# Reading the interface of a minibinder against an AbiEii/AbiGii family protein

The binder covers a surface formed by helices, neighbouring loops and the edge of a strand, where hydrophobic side chains lie among polar and acidic ones. This surface belongs to the target, a nucleotidyl transferase AbiEii/AbiGii toxin family protein from Spirochaetota.

Target sequence: MDFKQVLSLFIIDLNNHKIDYGLIGGFAMGLLGLNRSTVDLDFLINIDDISKVKNFLINIGYELLYESENVLQFVSPLSDFGEIDIIVAKREISLTMLKNIQKFTILNNSVEINVLSPEDIIGLKLQAIKNDKEREVIDLNDIKFLIKNHRLNLDKIKEYAKILNMKSYIDTIIEDVHNEN

Starting binder, 63 residues: NEFVERYASRDDEAREAANRAYNMLLFIKESGMPISDDEVYRALLRIVGSEDDARFLLRLYLR

Structure prediction before any mutation:
Amino acid sequence: MDFKQVLSLFIIDLNNHKIDYGLIGGFAMGLLGLNRSTVDLDFLINIDDISKVKNFLINIGYELLYESENVLQFVSPLSDFGEIDIIVAKREISLTMLKNIQKFTILNNSVEINVLSPEDIIGLKLQAIKNDKEREVIDLNDIKFLIKNHRLNLDKIKEYAKILNMKSYIDTIIEDVHNEN
Amino acid sequence: NEFVERYASRDDEAREAANRAYNMLLFIKESGMPISDDEVYRALLRIVGSEDDARFLLRLYLR
């Protein structure tokens, strides 16, 4: 409730400045039907817009905890405002994900929010699992949920897995979801 | 204006921190979230680094 108001103010600012973004992570999973508690926001943002977003967050009191060429992490000194994590979209694959966003509305259709497609969210989660196996505890369940509860383009998901050398991994996941009915 | 008068003669770092803190206070009010006075104070102190400045800004916020 209150978190959605903070999210709404931030999203309105992103939209007004025509920031090229897509929501990912736990809140995006919530909009896609897997409800879980989170005060954190995760975004994929075009590298060309990173300076604008960074300046805005710092100007409203967020603290930059970590920055690399691929990731920025911000935390508010107010515990209820949570963390904002940004993945930088700079390669063709991730920039293409920003072209395939899905639009949702929140706050009684008053605020439009850009969300990555479920297929692209799965692609990011496969990459996260490859980079850090401890991510599998949560990300595997998220992938299974999306495959089970959405009509997805499985060829696109398999293409991501092929690129990551995870084809057998994704084939096992798809089979597991099928056997669970 | 009391904010402008206080920070007009301060160095750039102090003014920039005060502006960030002031913007955070506006964002809190616009959000409508019920944040305790103690938490607002601690957040102000973290941004401005000075108890005198944090108490001043808290006083403006509570007004």

All structures and binding effects described here came from computational prediction, not measurement. Each variant was made from, and compared with, the best design so far, called the incumbent. Edits always refer to binder residues.

## 1. p.Met24Ala/p.Ile28Glu

In binder helix 2, Met24 touched target Ile60 and Leu78, while Ile28 touched Leu78 and Phe81. Predicted affinity was about the same, and the incumbent stayed. The binder adopted a different pose, in which Ala24 had no steady contact and Glu28 formed a salt bridge with target Arg91. The tie therefore said little about the original pose.

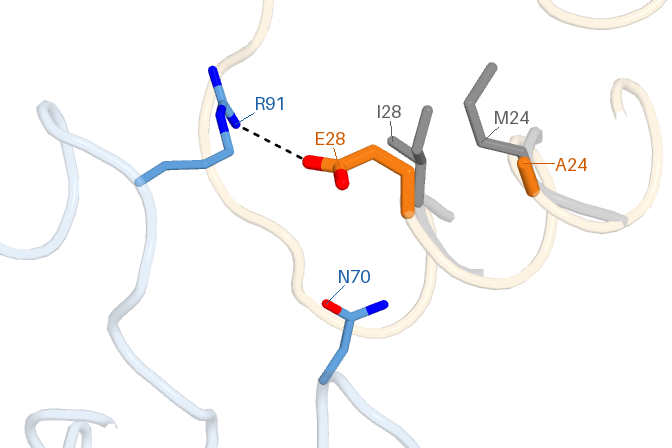
Close-up of p.Met24Ala/p.Ile28Glu near target Asn70 and Arg91, with the old binder laid onto the new pose, old side chains gray, new ones orange and target residues blue. The close-ups each come from a single predicted structure, whose polar contacts are dashed; the discussion ignores those that don't recur across predictions.

## 2. p.Ile35Leu

Ile35, in the binder loop between helices 2 and 3, lay against target Asp80. The variant ranked worse and was dropped. It could not be placed reliably on the target. Since leucine is similarly hydrophobic, branching may have mattered.

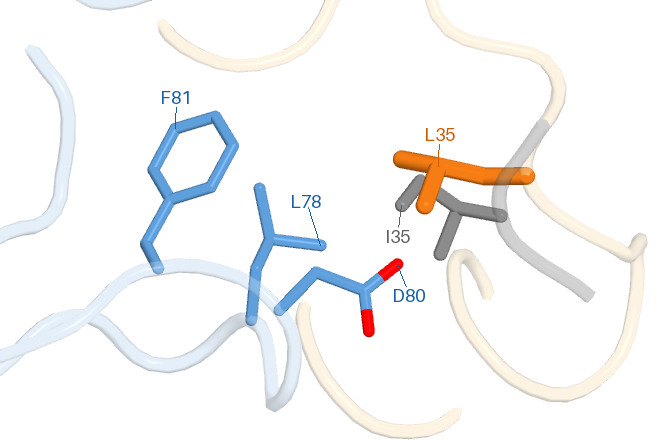
Position 35 in p.Ile35Leu, with target Leu78, Asp80 and Phe81.

## 3. p.Glu30Arg

Glu30, in helix 2, touched target Leu9. The edit was predicted to be harmless, but the incumbent remained. Arg30 formed a salt bridge with target Asp13, and binder Met24 gained contact with Gly61. Complementary charge alone brought no clear advantage.

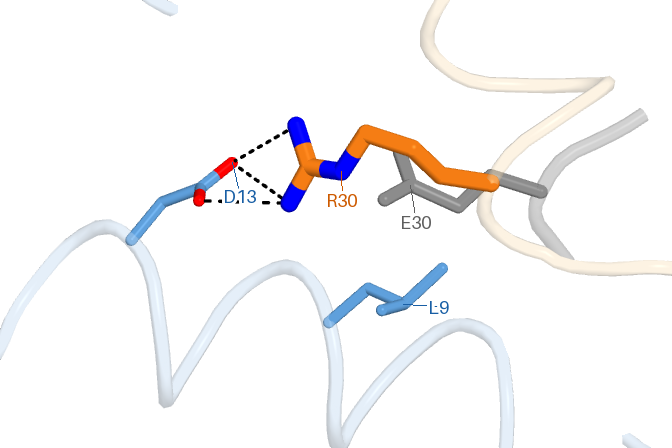
The p.Glu30Arg edit beside target Leu9 and Asp13.

## 4. p.Met24Ile/p.Glu39Ala

Met24 contacted target Ile60 and Leu78. Glu39, in helix 3, touched Leu78 and hydrogen-bonded to the backbone and side chain of target Ser79, close to the like charge of Asp80. This far poorer predicted binder was discarded. Its pose was uncertain. Alanine cannot make those side-chain hydrogen bonds, and isoleucine branches near the backbone, so either edit could have been responsible.

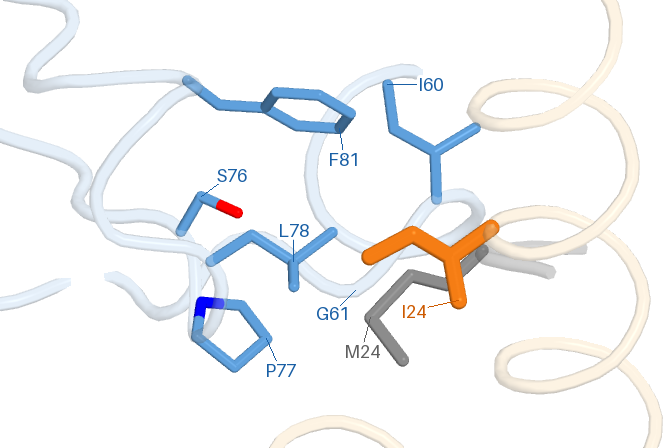
The p.Met24Ile edit with target Ile60, Gly61, Ser76, Pro77, Leu78 and Phe81.

## 5. p.Phe27Leu/p.Glu39Tyr

Phe27, in helix 2, sat among target Val6, Leu9, Ile60 and Phe81, while Glu39 bonded to Ser79. The pair ranked far worse and was rejected. No dependable complex emerged. Leucine may have underfilled the hydrophobic patch, or tyrosine may have fitted poorly beside Ser79.

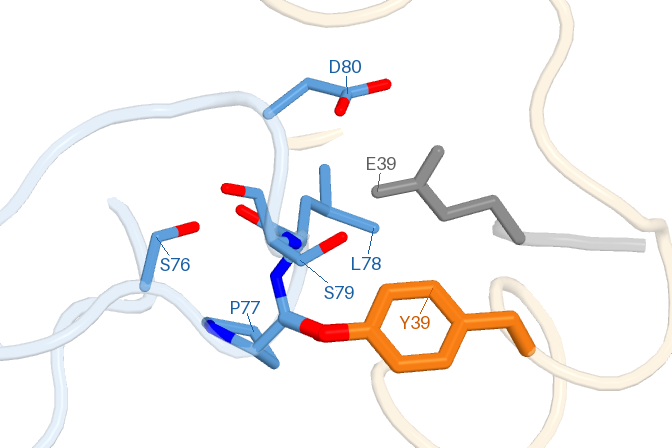
The p.Glu39Tyr edit along the target stretch from Ser76 to Asp80.

## 6. p.Met33Ile

Loop residue Met33 touched target Asp2, Val6, Asp80 and Phe81. Predicted affinity was higher, and this variant became the incumbent. Ile33 exchanged the Val6 contact for Gln5, and binder Asn23 gained contact with Ile60. A shorter, less flexible hydrophobic side chain may have seated the loop better.

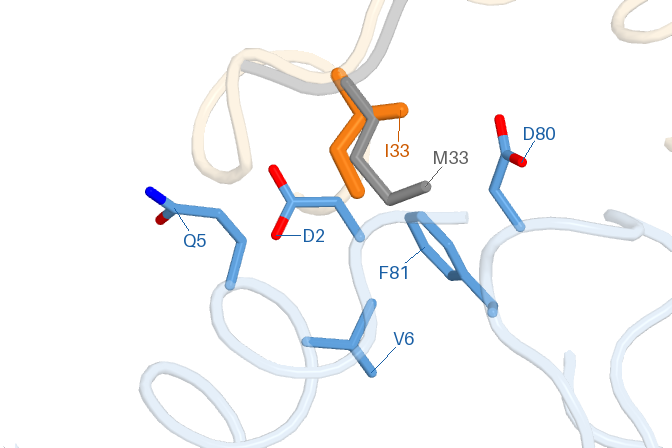
Position 33 in p.Met33Ile, with target Asp2, Gln5, Val6, Asp80 and Phe81.

## 7. p.Asn23Leu/p.Ile33Lys

Asn23, in helix 2, hydrogen-bonded to the backbone of target Asn59 and touched Ile60. Ile33 met Asp2, Gln5, Asp80 and Phe81. The combination was predicted to be very harmful and was not kept. The binding mode was unresolved. Losing the hydrogen bond or placing charge against Phe81 could each have outweighed any attraction between lysine and the aspartates.

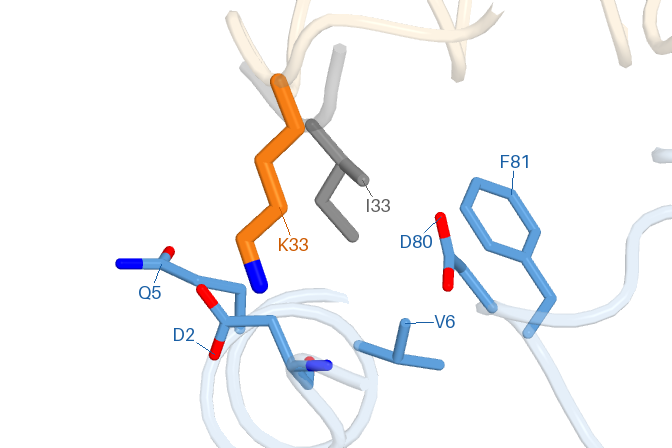
The p.Ile33Lys edit near target Asp2, Gln5, Val6, Asp80 and Phe81, with the variant laid onto the earlier pose.

## 8. p.Arg20Lys

Arg20, in helix 2, rested on target Ile58 and Asn59. The variant was expected to be a weaker binder, so arginine stayed. Lys20 kept the same partners and charge, and the contacts did not explain the loss.

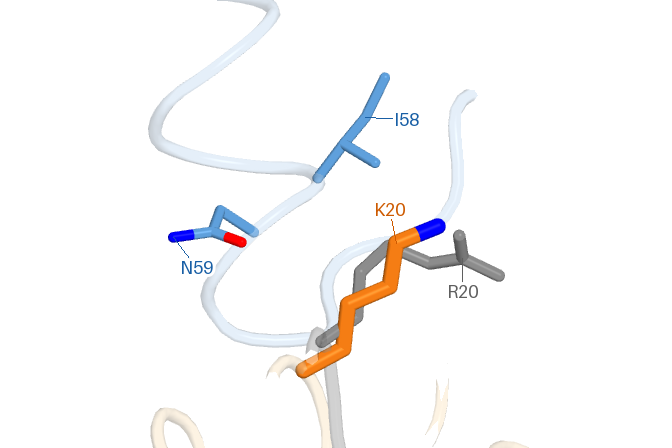
The p.Arg20Lys edit beside target Ile58 and Asn59.

## 9. p.Pro34Lys

Loop residue Pro34 only grazed target Asp80. The variant ranked about the same, leaving the incumbent in place. Lys34 was equally peripheral, which probably explained the tolerance.

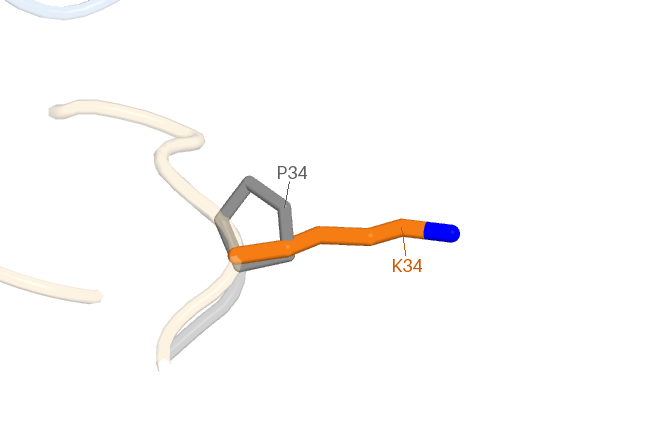
The p.Pro34Lys edit, with no target residue near enough to draw.

## 10. p.Ile28Phe/p.Glu39Ile

Ile28 touched target Leu78 and Phe81, while Glu39 touched Leu78 and bonded to Ser79. Predicted affinity was far lower, and both edits were dropped. The binder found no reliable placement. Crowding at 28 and lost hydrogen bonds at 39 were both plausible causes.

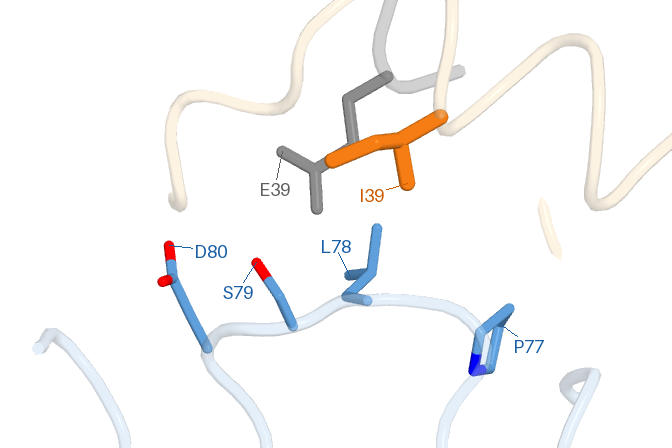
The p.Glu39Ile edit with target Pro77, Leu78, Ser79 and Asp80.

## 11. p.Ile28Val/p.Glu30Arg

Ile28 lay against target Leu78 and Phe81, and Glu30 against Leu9. This better predicted binder became the incumbent. Val28 retained only Phe81, while Arg30 kept Leu9 and formed a salt bridge with Asp13. Binder Ile33 lost contact with Asp2. A smaller residue at 28 may have let the charge pair settle. However, arginine alone had been neutral in the Met33 background and valine was never tested alone, so the credit belonged to the pair.

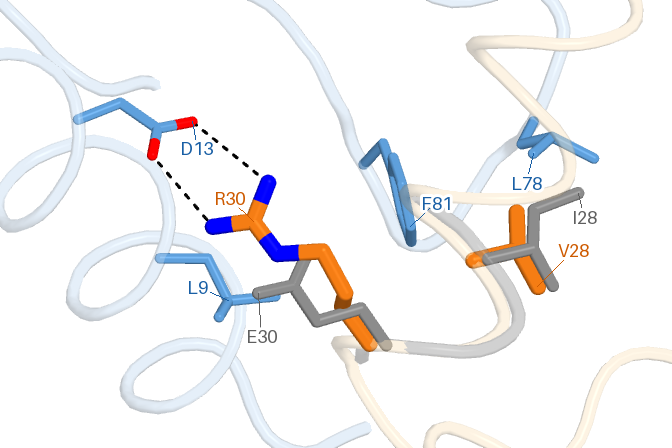
The p.Ile28Val/p.Glu30Arg edits with target Leu9, Asp13, Leu78 and Phe81.

## 12. p.Ile35Arg

Ile35 now touched target Leu78. The variant ranked far worse and was set aside. Its position on the target was uncertain. Together with the leucine result, this suggested a need for isoleucine's particular shape, which a positive charge near Asp80 could not replace.

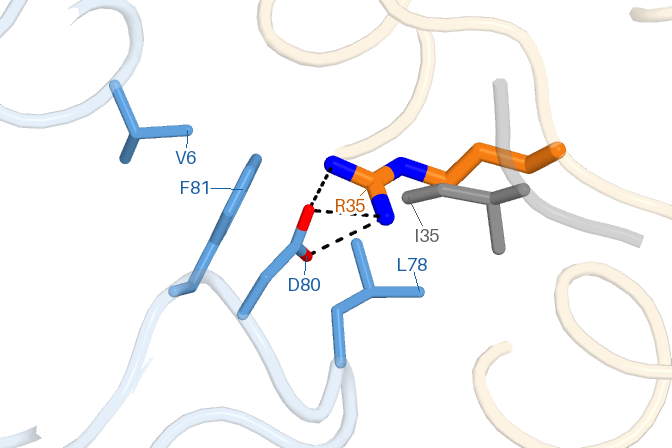
Position 35 in p.Ile35Arg, with target Val6, Leu78, Asp80 and Phe81.

## 13. p.Arg30Val/p.Ala43Leu

Arg30 touched target Leu9 and paired with Asp13. Ala43, in helix 3, sat against Pro77 and Leu78. The variant was expected to be a much weaker binder and was rejected. No trustworthy pose was obtained. Valine cannot form the salt bridge, and leucine may have crowded the target loop, but these effects were not separated.

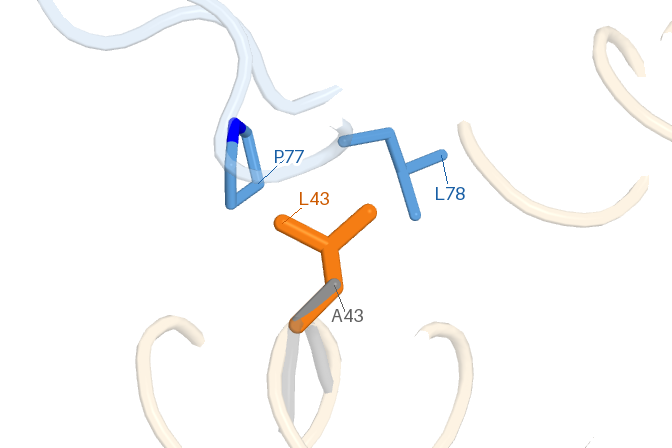
The p.Ala43Leu edit near target Pro77 and Leu78, with the variant laid onto the earlier pose.

## 14. p.Met24Phe

Met24 lay against target Ile60 and Leu78. Predicted affinity was much lower, so methionine remained. Phe24 kept those partners and added Gly61 and Pro77, but binder Ile33 lost Asp80. The rigid ring may have shifted the fit, and wider contact at one position did not make a better interface.

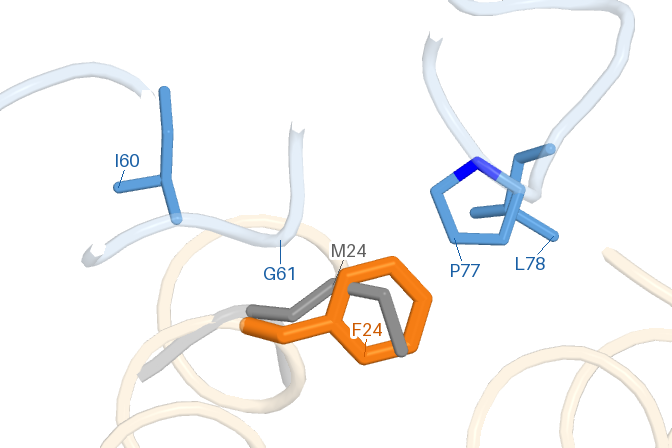
The p.Met24Phe edit among target Ile60, Gly61, Pro77, Leu78 and Phe81.

## 15. p.Phe27Tyr

Phe27 contacted target Leu9, Ile60 and Phe81. The edit was predicted to be helpful and was kept. Tyr27 preserved those contacts and also reached Phe56. The hydroxyl probably extended the side chain's reach while the ring maintained its hydrophobic packing.

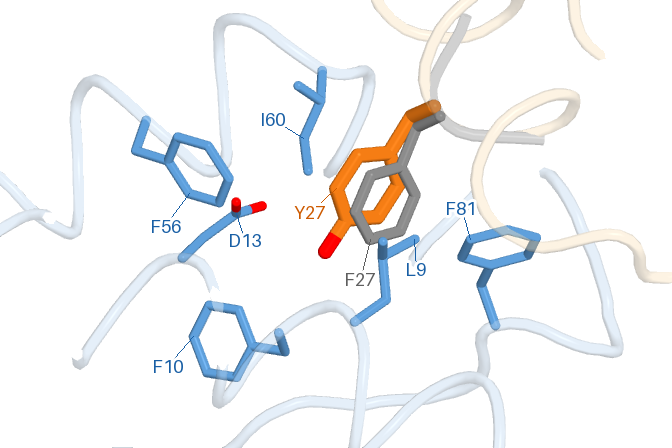
The p.Phe27Tyr edit among target Leu9, Phe10, Asp13, Phe56, Ile60 and Phe81.

## The resulting design

The best design carried p.Phe27Tyr/p.Ile28Val/p.Glu30Arg/p.Met33Ile. It ranked far better than the start, with a confidently predicted interface.

Final sequence: NEFVERYASRDDEAREAANRAYNMLLYVKRSGIPISDDEVYRALLRIVGSEDDARFLLRLYLR

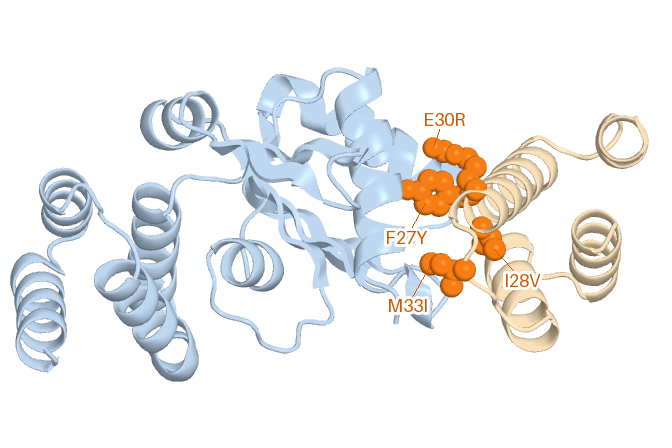
The whole final complex, with the target pale blue, the binder pale orange and side chains that differ from the start as orange spheres.

## What this target wants

The predictions favored closely fitted hydrophobic side chains over target Leu9, Phe56, Ile60, Leu78 and Phe81. On the binder, this meant tyrosine at 27, flexible methionine at 24, and isoleucine at 33 and 35. Valine at 28 was favored together with arginine at 30, which faced target Asp13.

Around that core, the predictions favored binder Arg20 over lysine. The best design also retained Asn23 bonded to target Asn59, Glu39 bonded to Ser79, and small Ala43 against Pro77 and Leu78. Every replacement at 23, 39 or 43 ranked far worse, although each came with another edit. Binder Arg46 paired with target Glu63 but was never varied, and position 34 tolerated lysine.

The predictions argued against phenylalanine at 24 and leucine or arginine at 35. More tentatively, they disfavored extra bulk at 28 or 43, lysine at 33, and giving up the hydrogen bonds at 23 and 39.